# Shaping a nanobody interface against an HTH domain-containing protein

The target, an HTH domain-containing protein from Flavobacterium, or possibly one domain of it: MPFSLKDLEQLSQYKNHTIKFDGYDYWWYSKIDNKWSLHCIKPFKSYQQGLEYIKYWLVKYAQEVINNEAIFERITDNVIKDVNIYEIANSNLKPLNKVIKILEIRPNLNQTEISEYLNITKMAVSKHFKKLKYVR

The starting nanobody (VHH): QVQLQESGGGLVQAGGSLRLSCAASAAPGIKLNMGWYRQAPGKERAAAAAAYADGSTYAADSVKGRFTISRDNAKNTVYLQMNSLKPEDTAVYYCAAQDTGRPFTLYWGQGTQVTVSS

The predicted pose of the binder on its target:
């Protein structure tokens, strides 16, 4: 299955790639939606070889993303939205007002996603949802 | 885009054999690394055996001498001959393919169950 635009955005970030040793060989893993999974068929002979391979192809991958204007535009928009959401999360706003403003930026977020942005429990988010007239 | 068609799983007695097949549909000129990965209940997916575009192969230490991978490049098909099967070989076996010129794209098959009874 081809990767979604959301998957491509996550794969463009170096922090979402690592090399794991299984006792015999070194394997490339990637993180999509906070889950690490195997991302290579051919293992590496060393940790350094694996990291150099990832760096090389990450640059090539970023060049491919830039050359596809639709993908580039969506990646840029999502980065801007995430920056704004994290600024709200770190602000002095009351938690209810944070939820309101975050939903203005990304209206389709579920309670789990909001709890992750705000670093509060899902139960606390649920209580805020019950207080809101959700008009978005 | 690459599509994978797996076949050959099933139930077999310990000491028995199975042959898995995976055919890849890909545009001409695309060079694929292809292999078999397995996931037992409660465990992470792990490599079993692979056949690479450059003609080299891989086999995990746990299956060396028992599993043989072969490849028909004209058909873009890999075969996994599994001999001397043990109950610990019980897993879902996934075919996987990766375009060597675009390695961020990794394709997985749907998986085929292999069950080895004692």
């Amino acid at each position: 299955m081809p990767f979604s635009l959301k998957d491509l955005e996550q794969l463009s970030q170096y922090k979402n790639h690592t090399i794991k040793f299984d006792g015999y060989d070194y394997w490339w893993y990637s993180k999509i939606d906070n889950k690490w999974s195997l991302h290579c068929i051919k293992p590496f002979k060393s940790y350094q070889q694996g990291l150099e391979y990832i760096k090389y192809w990450l640059v090539k991958y970023a060049q491919e993303v830039i050359n596809n204007e639709a993908i580039f535009e969506r990646i840029t928009d999502n980065v801007i939205k995430d920056v704004n959401i994290y600024e709200i999360a770190n602000s002095n706003l009351k938690p209810l007002n944070k939820v309101i403003k975050i939903l203005e930026i990304r209206p389709n977020l579920n309670q789990t996603e909001i709890s992750e942005y705000l670093n509060i429990t899902k139960m606390a988010v649920s209580k805020h949802f019950k207080k809101l007239k959700y008009v978005r | 885009q690459v599509q994978l068609q797996e076949s050959g799983g099933g139930l077999v007695q310990a000491g028995g054999s199975l042959r898995l097949s995976c055919a890849a549909s890909a545009a001409p000129g695309i060079k694929l690394n292809m292999g078999w990965y397995r996931q037992a209940p409660g465990k992470e997916r792990a490599a079993a055996a692979a056949a690479y575009a450059d003609g080299s192969t891989y086999a995990a230490d746990s299956v060396k001498g028992r599993f043989t991978i072969s490849r028909d490049n004209a058909k873009n098909t890999v075969y996994l001959q599994m001999n001397s099967l043990k109950p610990e070989d019980t897993a879902v076996y996934y075919c996987a393919a990766q375009d060597t010129g675009r390695p961020f794209t990794l394709y997985w098959g749907q998986g085929t169950q292999v069950t080895v009874s004692s």

The site combines a target loop running from H39 to P43, strand residues W27, W28 and L38, and a helical face bearing W57, Y61 and E64. The target's Y24, D25 and N-terminal residues also take part. Numbering is sequential along each chain and does not follow an antibody scheme.

All structures and outcomes here are computed predictions, untested by experiment. Each round makes one or more swaps in the parent sequence, the best design so far. Swaps are always in the binder, and target residues are labelled as such.

## CDR3 and the aromatic patch

Round 1 makes the swap F104L in CDR3. F104 lies against target L11, H17, W28, W57, L58 and Y61, and its backbone hydrogen-bonds to target H39. Predicted affinity after the swap stands above that of the parent sequence, and L104 is carried forward. Leucine gives up target L11 and H17 but keeps the rest, while binder A96 and T105 gain contact with target I41 and F3, respectively. The smaller side chain may let its neighbours settle closer.

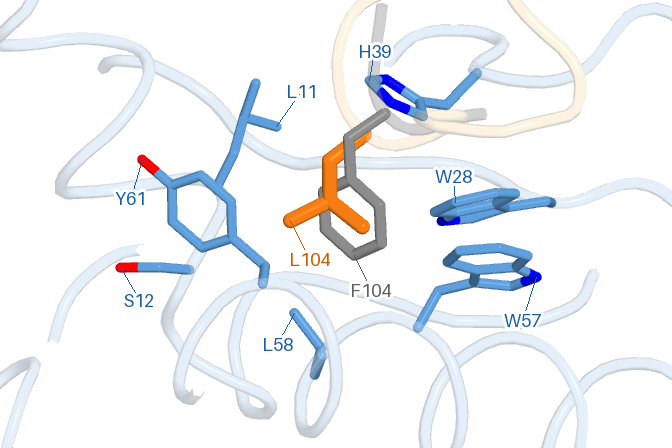
F104L among target W28, W57, L58 and Y61, with the old side chain gray, the new one orange and target residues blue. These views use one predicted model apiece and draw its polar contacts as dashes; the text goes by what most predictions agree on, which may be fewer bonds.

Round 2 tests P103V. The proline rests on target W28, Y53 and W57, with a backbone hydrogen bond to target H39. The swap likely disfavors complex formation strongly and is dropped. Valine retains only target W57, and binder A96 leaves target I41. A side chain branched near the backbone probably cannot reproduce the loop shape that proline supports.

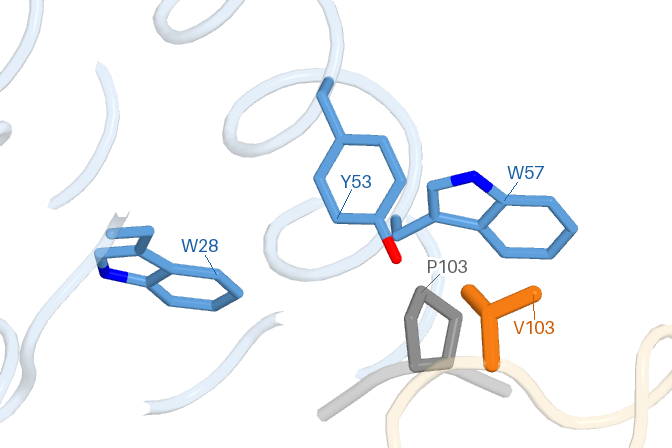
P103V beside target W28, Y53 and W57.

Round 3 combines N33D in CDR1 with L104F and L106E. N33 touches target I41, L104 occupies the aromatic patch, and L106 meets target F3, H39 and I41. With these swaps in place, affinity is expected to be much lower, so the parent sequence stays. D33 still touches target I41, but F104 lacks the backbone bond to target H39. E106 hydrogen-bonds to target M1 and H39 while losing I41. A charge in this largely nonpolar spot may be costly, although no swap is isolated.

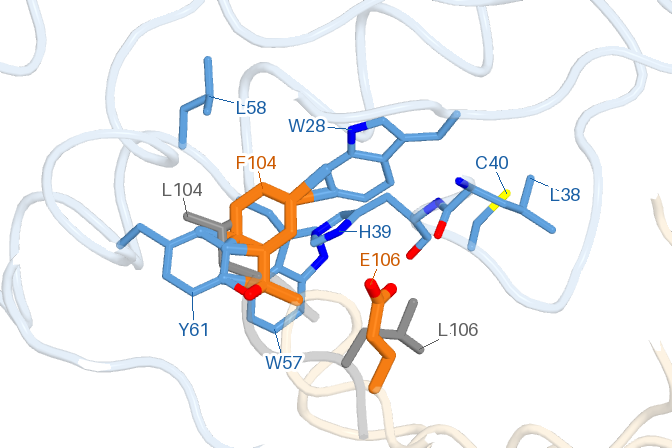
L104F and L106E near target W28, H39, W57 and Y61.

Round 4 makes Y52F in CDR2, together with R102G and P103M. Y52 lies on target I41 and K42, R102 forms a salt bridge with target E64, and P103 sits on target W28, Y53 and W57. Modelled affinity stands above that of the parent sequence, and all three swaps are kept.

F52 preserves the tyrosine's packing, while G102 gives up the salt bridge. M103 now reaches target F3, Y61 and E64, with a backbone hydrogen bond to that Y61. Binder W108 gains target L38, and binder L104 loses target L58 and its bond to target H39. Glycine's flexibility and methionine's reach may together reseat CDR3, but the credit belongs to the set.

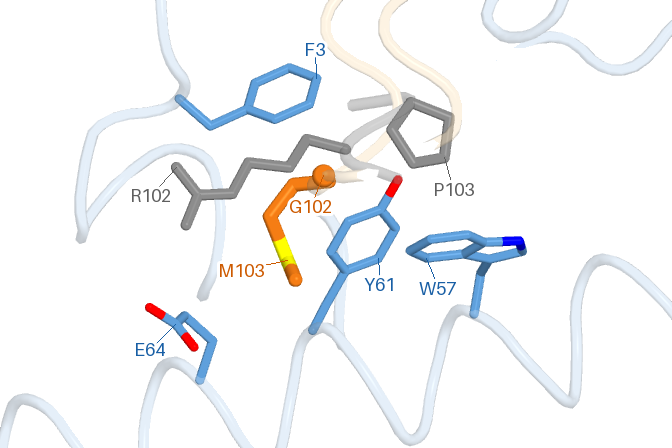
P103M and R102G near target F3, W57, Y61 and E64, with the old binder laid onto the new pose.

## The flanks of CDR3 and the target's N-terminus

Round 5 pairs G35M in CDR1 with L106Q. G35 only grazes target I41, whereas L106 packs against it. The pair likely works strongly against complex formation and is discarded. No reliable pose emerges, so new contacts cannot be assigned. Crowding at position 35 and added polarity at 106 are both plausible causes.

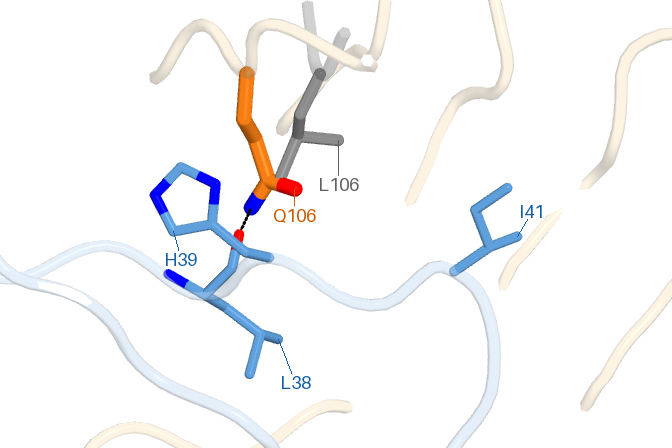
L106Q beside target L38, H39 and I41.

Round 6 makes M103A and T105S. M103 engages target F3, Y61 and E64, while T105 skims target M1, P2 and F3. Once both swaps are in the sequence, predicted affinity is much lower, and neither is kept. Both new residues make only glancing contacts, and binder F52 loses target I41. Alanine is probably too short to replace methionine, though S105 may contribute.

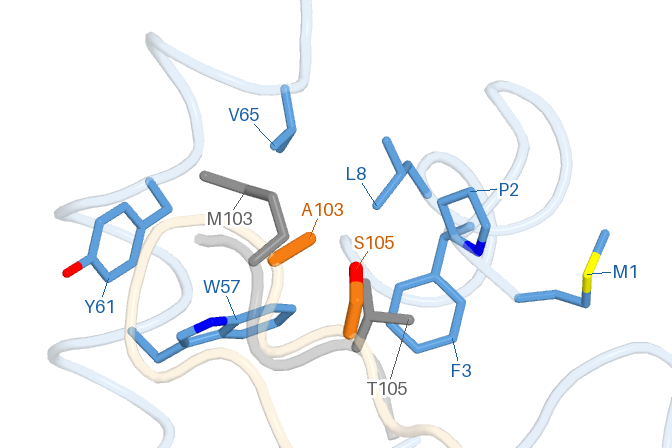
M103A and T105S near target M1, P2, F3, W57 and Y61.

Round 7 tests T100V, at a CDR3 position with no consistent target contact. Computed affinity stands about level with that of the parent sequence, which is retained. Valine just brushes target W57. Exchanging a hydroxyl for a methyl group seems to matter little this far from the target surface.

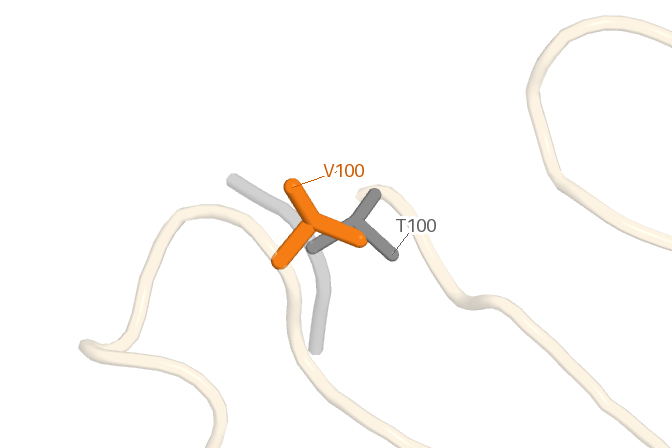
T100V, with no target residue near enough to be drawn.

Round 8 combines G102R, T105Q and Y107V. G102 lightly touches target W57, T105 skims the target's N-terminus, and Y107 rests on target M1. The set likely disfavors complex formation and is not adopted. R102 restores the salt bridge to target E64, and Q105 meets target F3 and I32 and hydrogen-bonds to target S37. However, V107 loses target M1, M103 leaves target Y61 and E64, and L104 leaves target W28. The new polar contacts apparently do not repay the lost packing.

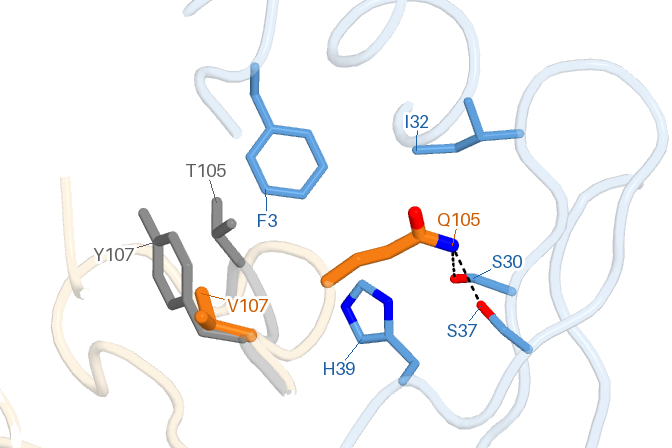
T105Q and Y107V near target F3, I32 and S37, with the old binder laid onto the new pose.

Round 9 makes G35H, F52K and L104G. G35 lies at the edge of target I41, F52 covers target I41 and K42, and L104 contacts target W28 and W57. With these swaps, affinity is expected to be far lower, and the parent sequence stays. The binder cannot be placed with confidence. Each change could hurt: histidine adds bulk, lysine puts a positive charge near target K42, and glycine removes a hydrophobic side chain.

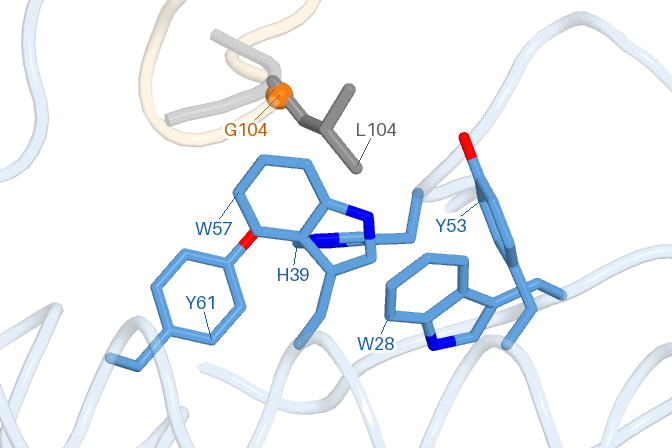
L104G near target W28, W57 and Y61, with the variant laid onto the earlier design's pose.

Round 10 pairs G102D with Y107H. G102 grazes target W57, and Y107 lies against target M1. Predicted affinity stands far below that of the parent sequence, so both swaps are dropped. D102 adds no firm contact, and H107 loses target M1. Binder M103 shifts from target Y61 and E64 to W28 and H39, while binder F52 leaves target I41. As in round 8, replacing both the glycine and the tyrosine seems to unseat CDR3, and their effects cannot be separated.

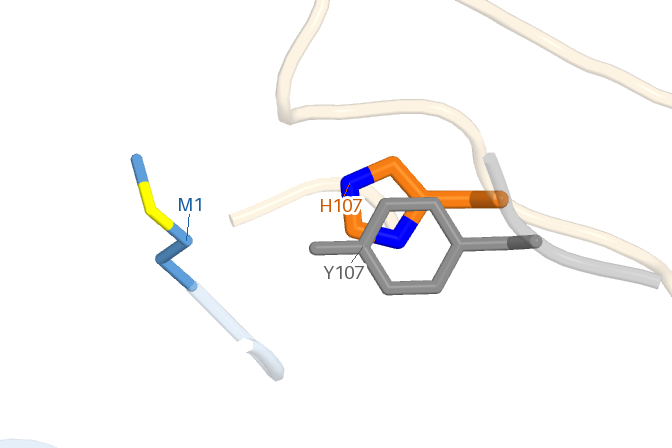
Y107H beside target M1.

Round 11 makes F52Y, T100V and T105I. F52 sits on target I41 and K42, T100 has no regular partner, and T105 lightly meets the target's N-terminus. The combination likely disfavors complex formation by a wide margin and is set aside. Y52 adds a hydrogen bond to the backbone of target I41, and I105 packs against target F3, while binder M103 loses target E64. These contacts do not readily explain so large a decline.

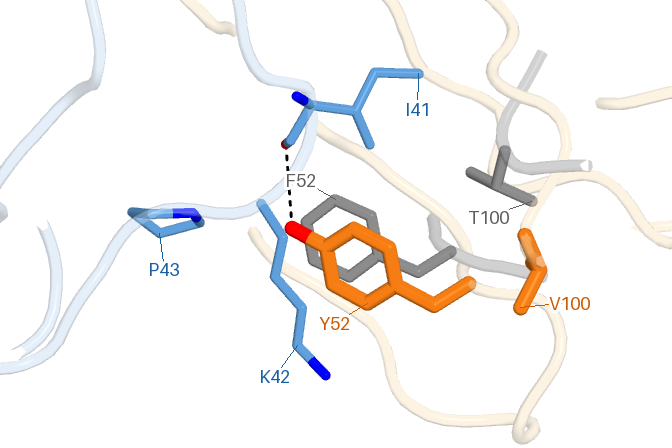
F52Y and T100V, with target I41, K42 and P43.

Round 12 tests L104F alone, replacing the leucine that rests on target W28 and W57. Once phenylalanine is in the sequence, modelled affinity is lower, so L104 stays. The ring leaves both tryptophans and merely brushes target M1, P2, F3 and Y61. Together with round 1, this suggests that leucine fits the patch better in either version of CDR3.

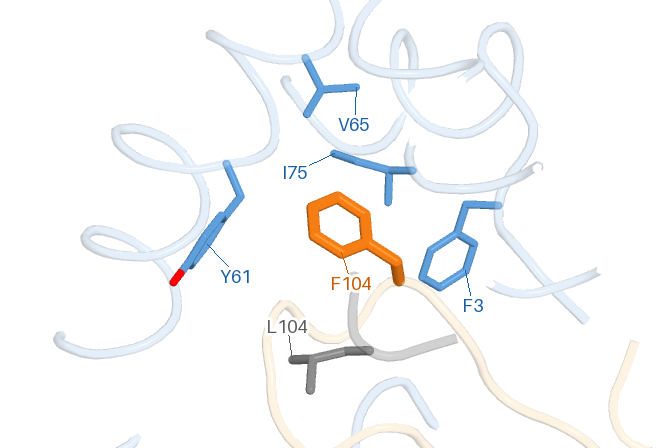
L104F near target F3, Y61, V65 and I75, with the old binder laid onto the new pose.

## The surface around target D25, I41 and K42

Round 13 makes Y58V in CDR2. Y58 hydrogen-bonds to target D25 and lies against target D25, W27 and P43. Computed affinity stands far below that of the parent sequence, and the swap is rejected. The variant has no dependable pose. Valine presumably lacks both the broad ring needed to span this surface and the hydroxyl needed to bond with the carboxylate.

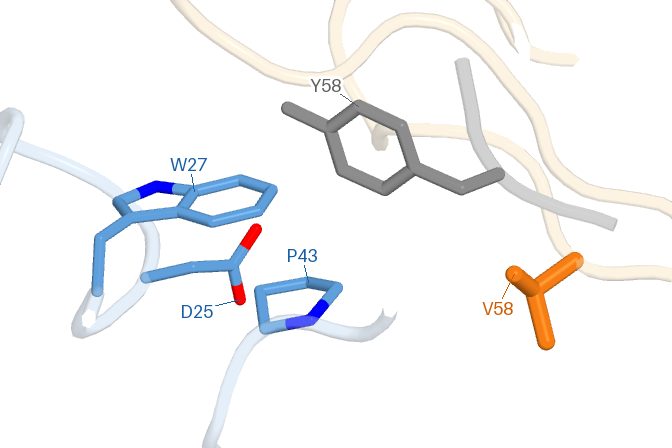
Y58V beside target D25, W27 and P43.

Round 14 pairs D54T and S56G, also in CDR2. D54 forms a salt bridge with target K42, which S56 touches only lightly. The pair likely disfavors complex formation strongly and is not kept. The binding geometry becomes uncertain. Losing the charge pair is a plausible cause, although glycine may also loosen the loop.

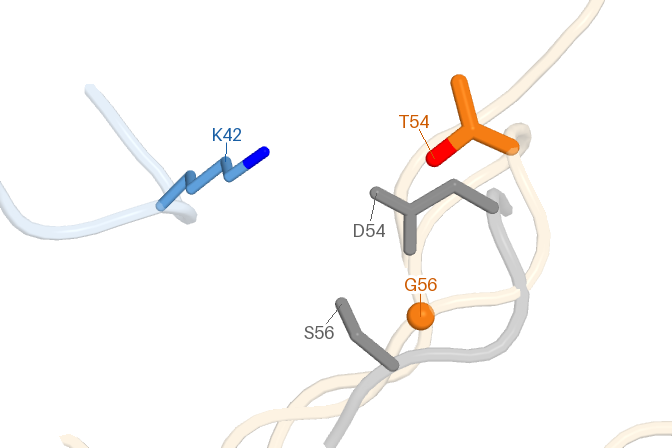
D54T and S56G beside target K42.

Round 15 combines N33D and T100V. N33 contacts target I41, and T100 has no lasting contact. With both swaps in the sequence, affinity is predicted to be higher, and both are carried forward. D33 stays on target I41, V100 remains free, and binder Q98 loses its packing against target I41. Because T100V alone is about neutral on the same parent, N33D probably supplies the gain, alone or with the valine's help. The contacts do not show why, though attraction to nearby target K42 is possible.

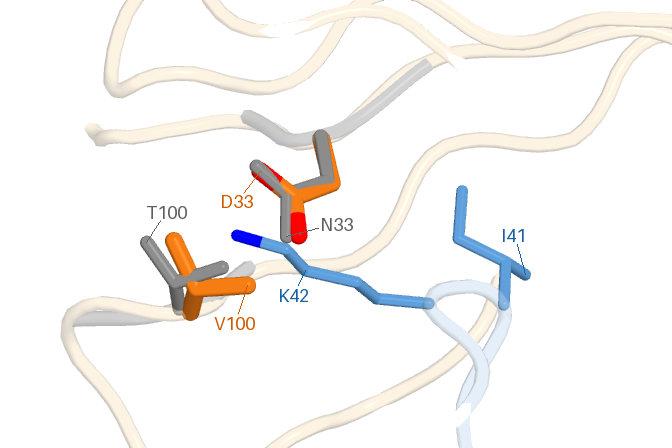
N33D and T100V, with target I41 and K42.

Round 16 makes G35K and F52M. G35 just reaches target I41, and F52 lies across target I41 and K42. Expected affinity stands far below that of the parent sequence, which is unchanged. No trustworthy pose is found. Every larger residue tried at position 35 shares this result, suggesting a shortage of room, but each comes with other swaps. Here the loss of the ring at 52 may also matter.

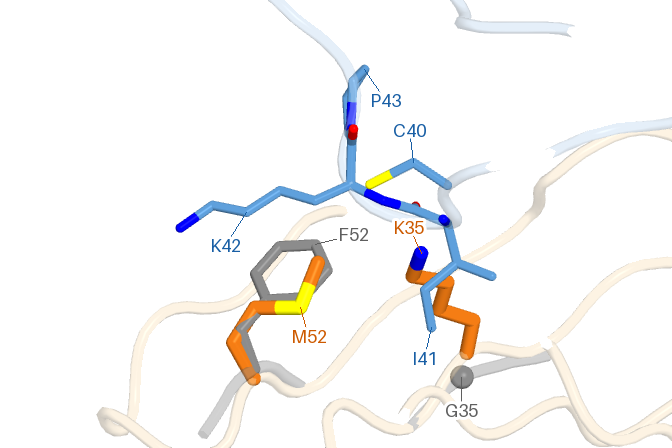
F52M and G35K near target C40, I41, K42 and P43, with the variant laid onto the earlier design's pose.

Round 17 tests A96G at the base of CDR3, where alanine makes marginal contact with target I41. The swap likely disfavors complex formation strongly, so A96 stays. Glycine still grazes target I41, but binder Y58 loses target D25 and binder Q98 loses its bond to target H39. Binder R45 and D61 gain hydrogen bonds to target Y29 and Y24, respectively. Such scattered changes suggest that the methyl group helps set the shape of the binding face.

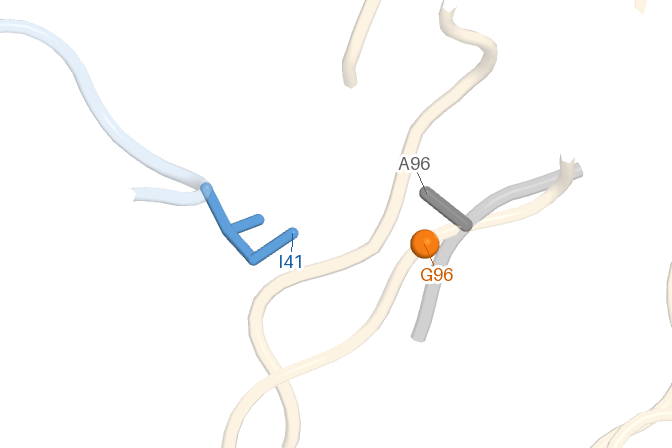
A96G beside target I41.

## The assembled interface

The best design comes from round 15 and carries N33D, Y52F, T100V, R102G, P103M and F104L. Its predicted binding is far better than that of the starting nanobody, and its interface is modelled with confidence.

The final sequence: QVQLQESGGGLVQAGGSLRLSCAASAAPGIKLDMGWYRQAPGKERAAAAAAFADGSTYAADSVKGRFTISRDNAKNTVYLQMNSLKPEDTAVYYCAAQDVGGMLTLYWGQGTQVTVSS

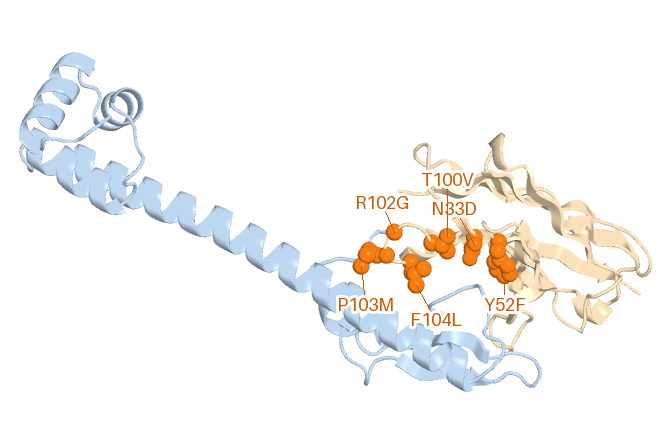
The whole final complex, with the target pale blue, the binder pale orange and side chains that differ from the start as orange spheres.

Around target I41, the predictions favor a largely hydrophobic collar of binder Y37, F52 and L106, with binder Y37 and Q98 hydrogen-bonding to the target loop's backbone. They favor acidic residues nearby, at binder positions 33 and 54, the latter paired with target K42. Binder position 58 is best served by tyrosine, whose ring and hydroxyl suit target W27, P43 and D25.

At the aromatic patch, the predictions favor leucine at binder position 104, against target W28 and W57. Beside it they favor the combination of a flexible G102 and a long, unbranched M103 reaching target W57, Y61 and E64.

The clearest things to avoid in the binder are valine at 58 or 103, phenylalanine at 104 and glycine at 96. Combined swaps also argue, less directly, against bulk at 35, polar residues at 106 and replacing D54 or Y107. Overall, the predictions favor preserving this packing over adding a hydrogen bond or salt bridge at its expense.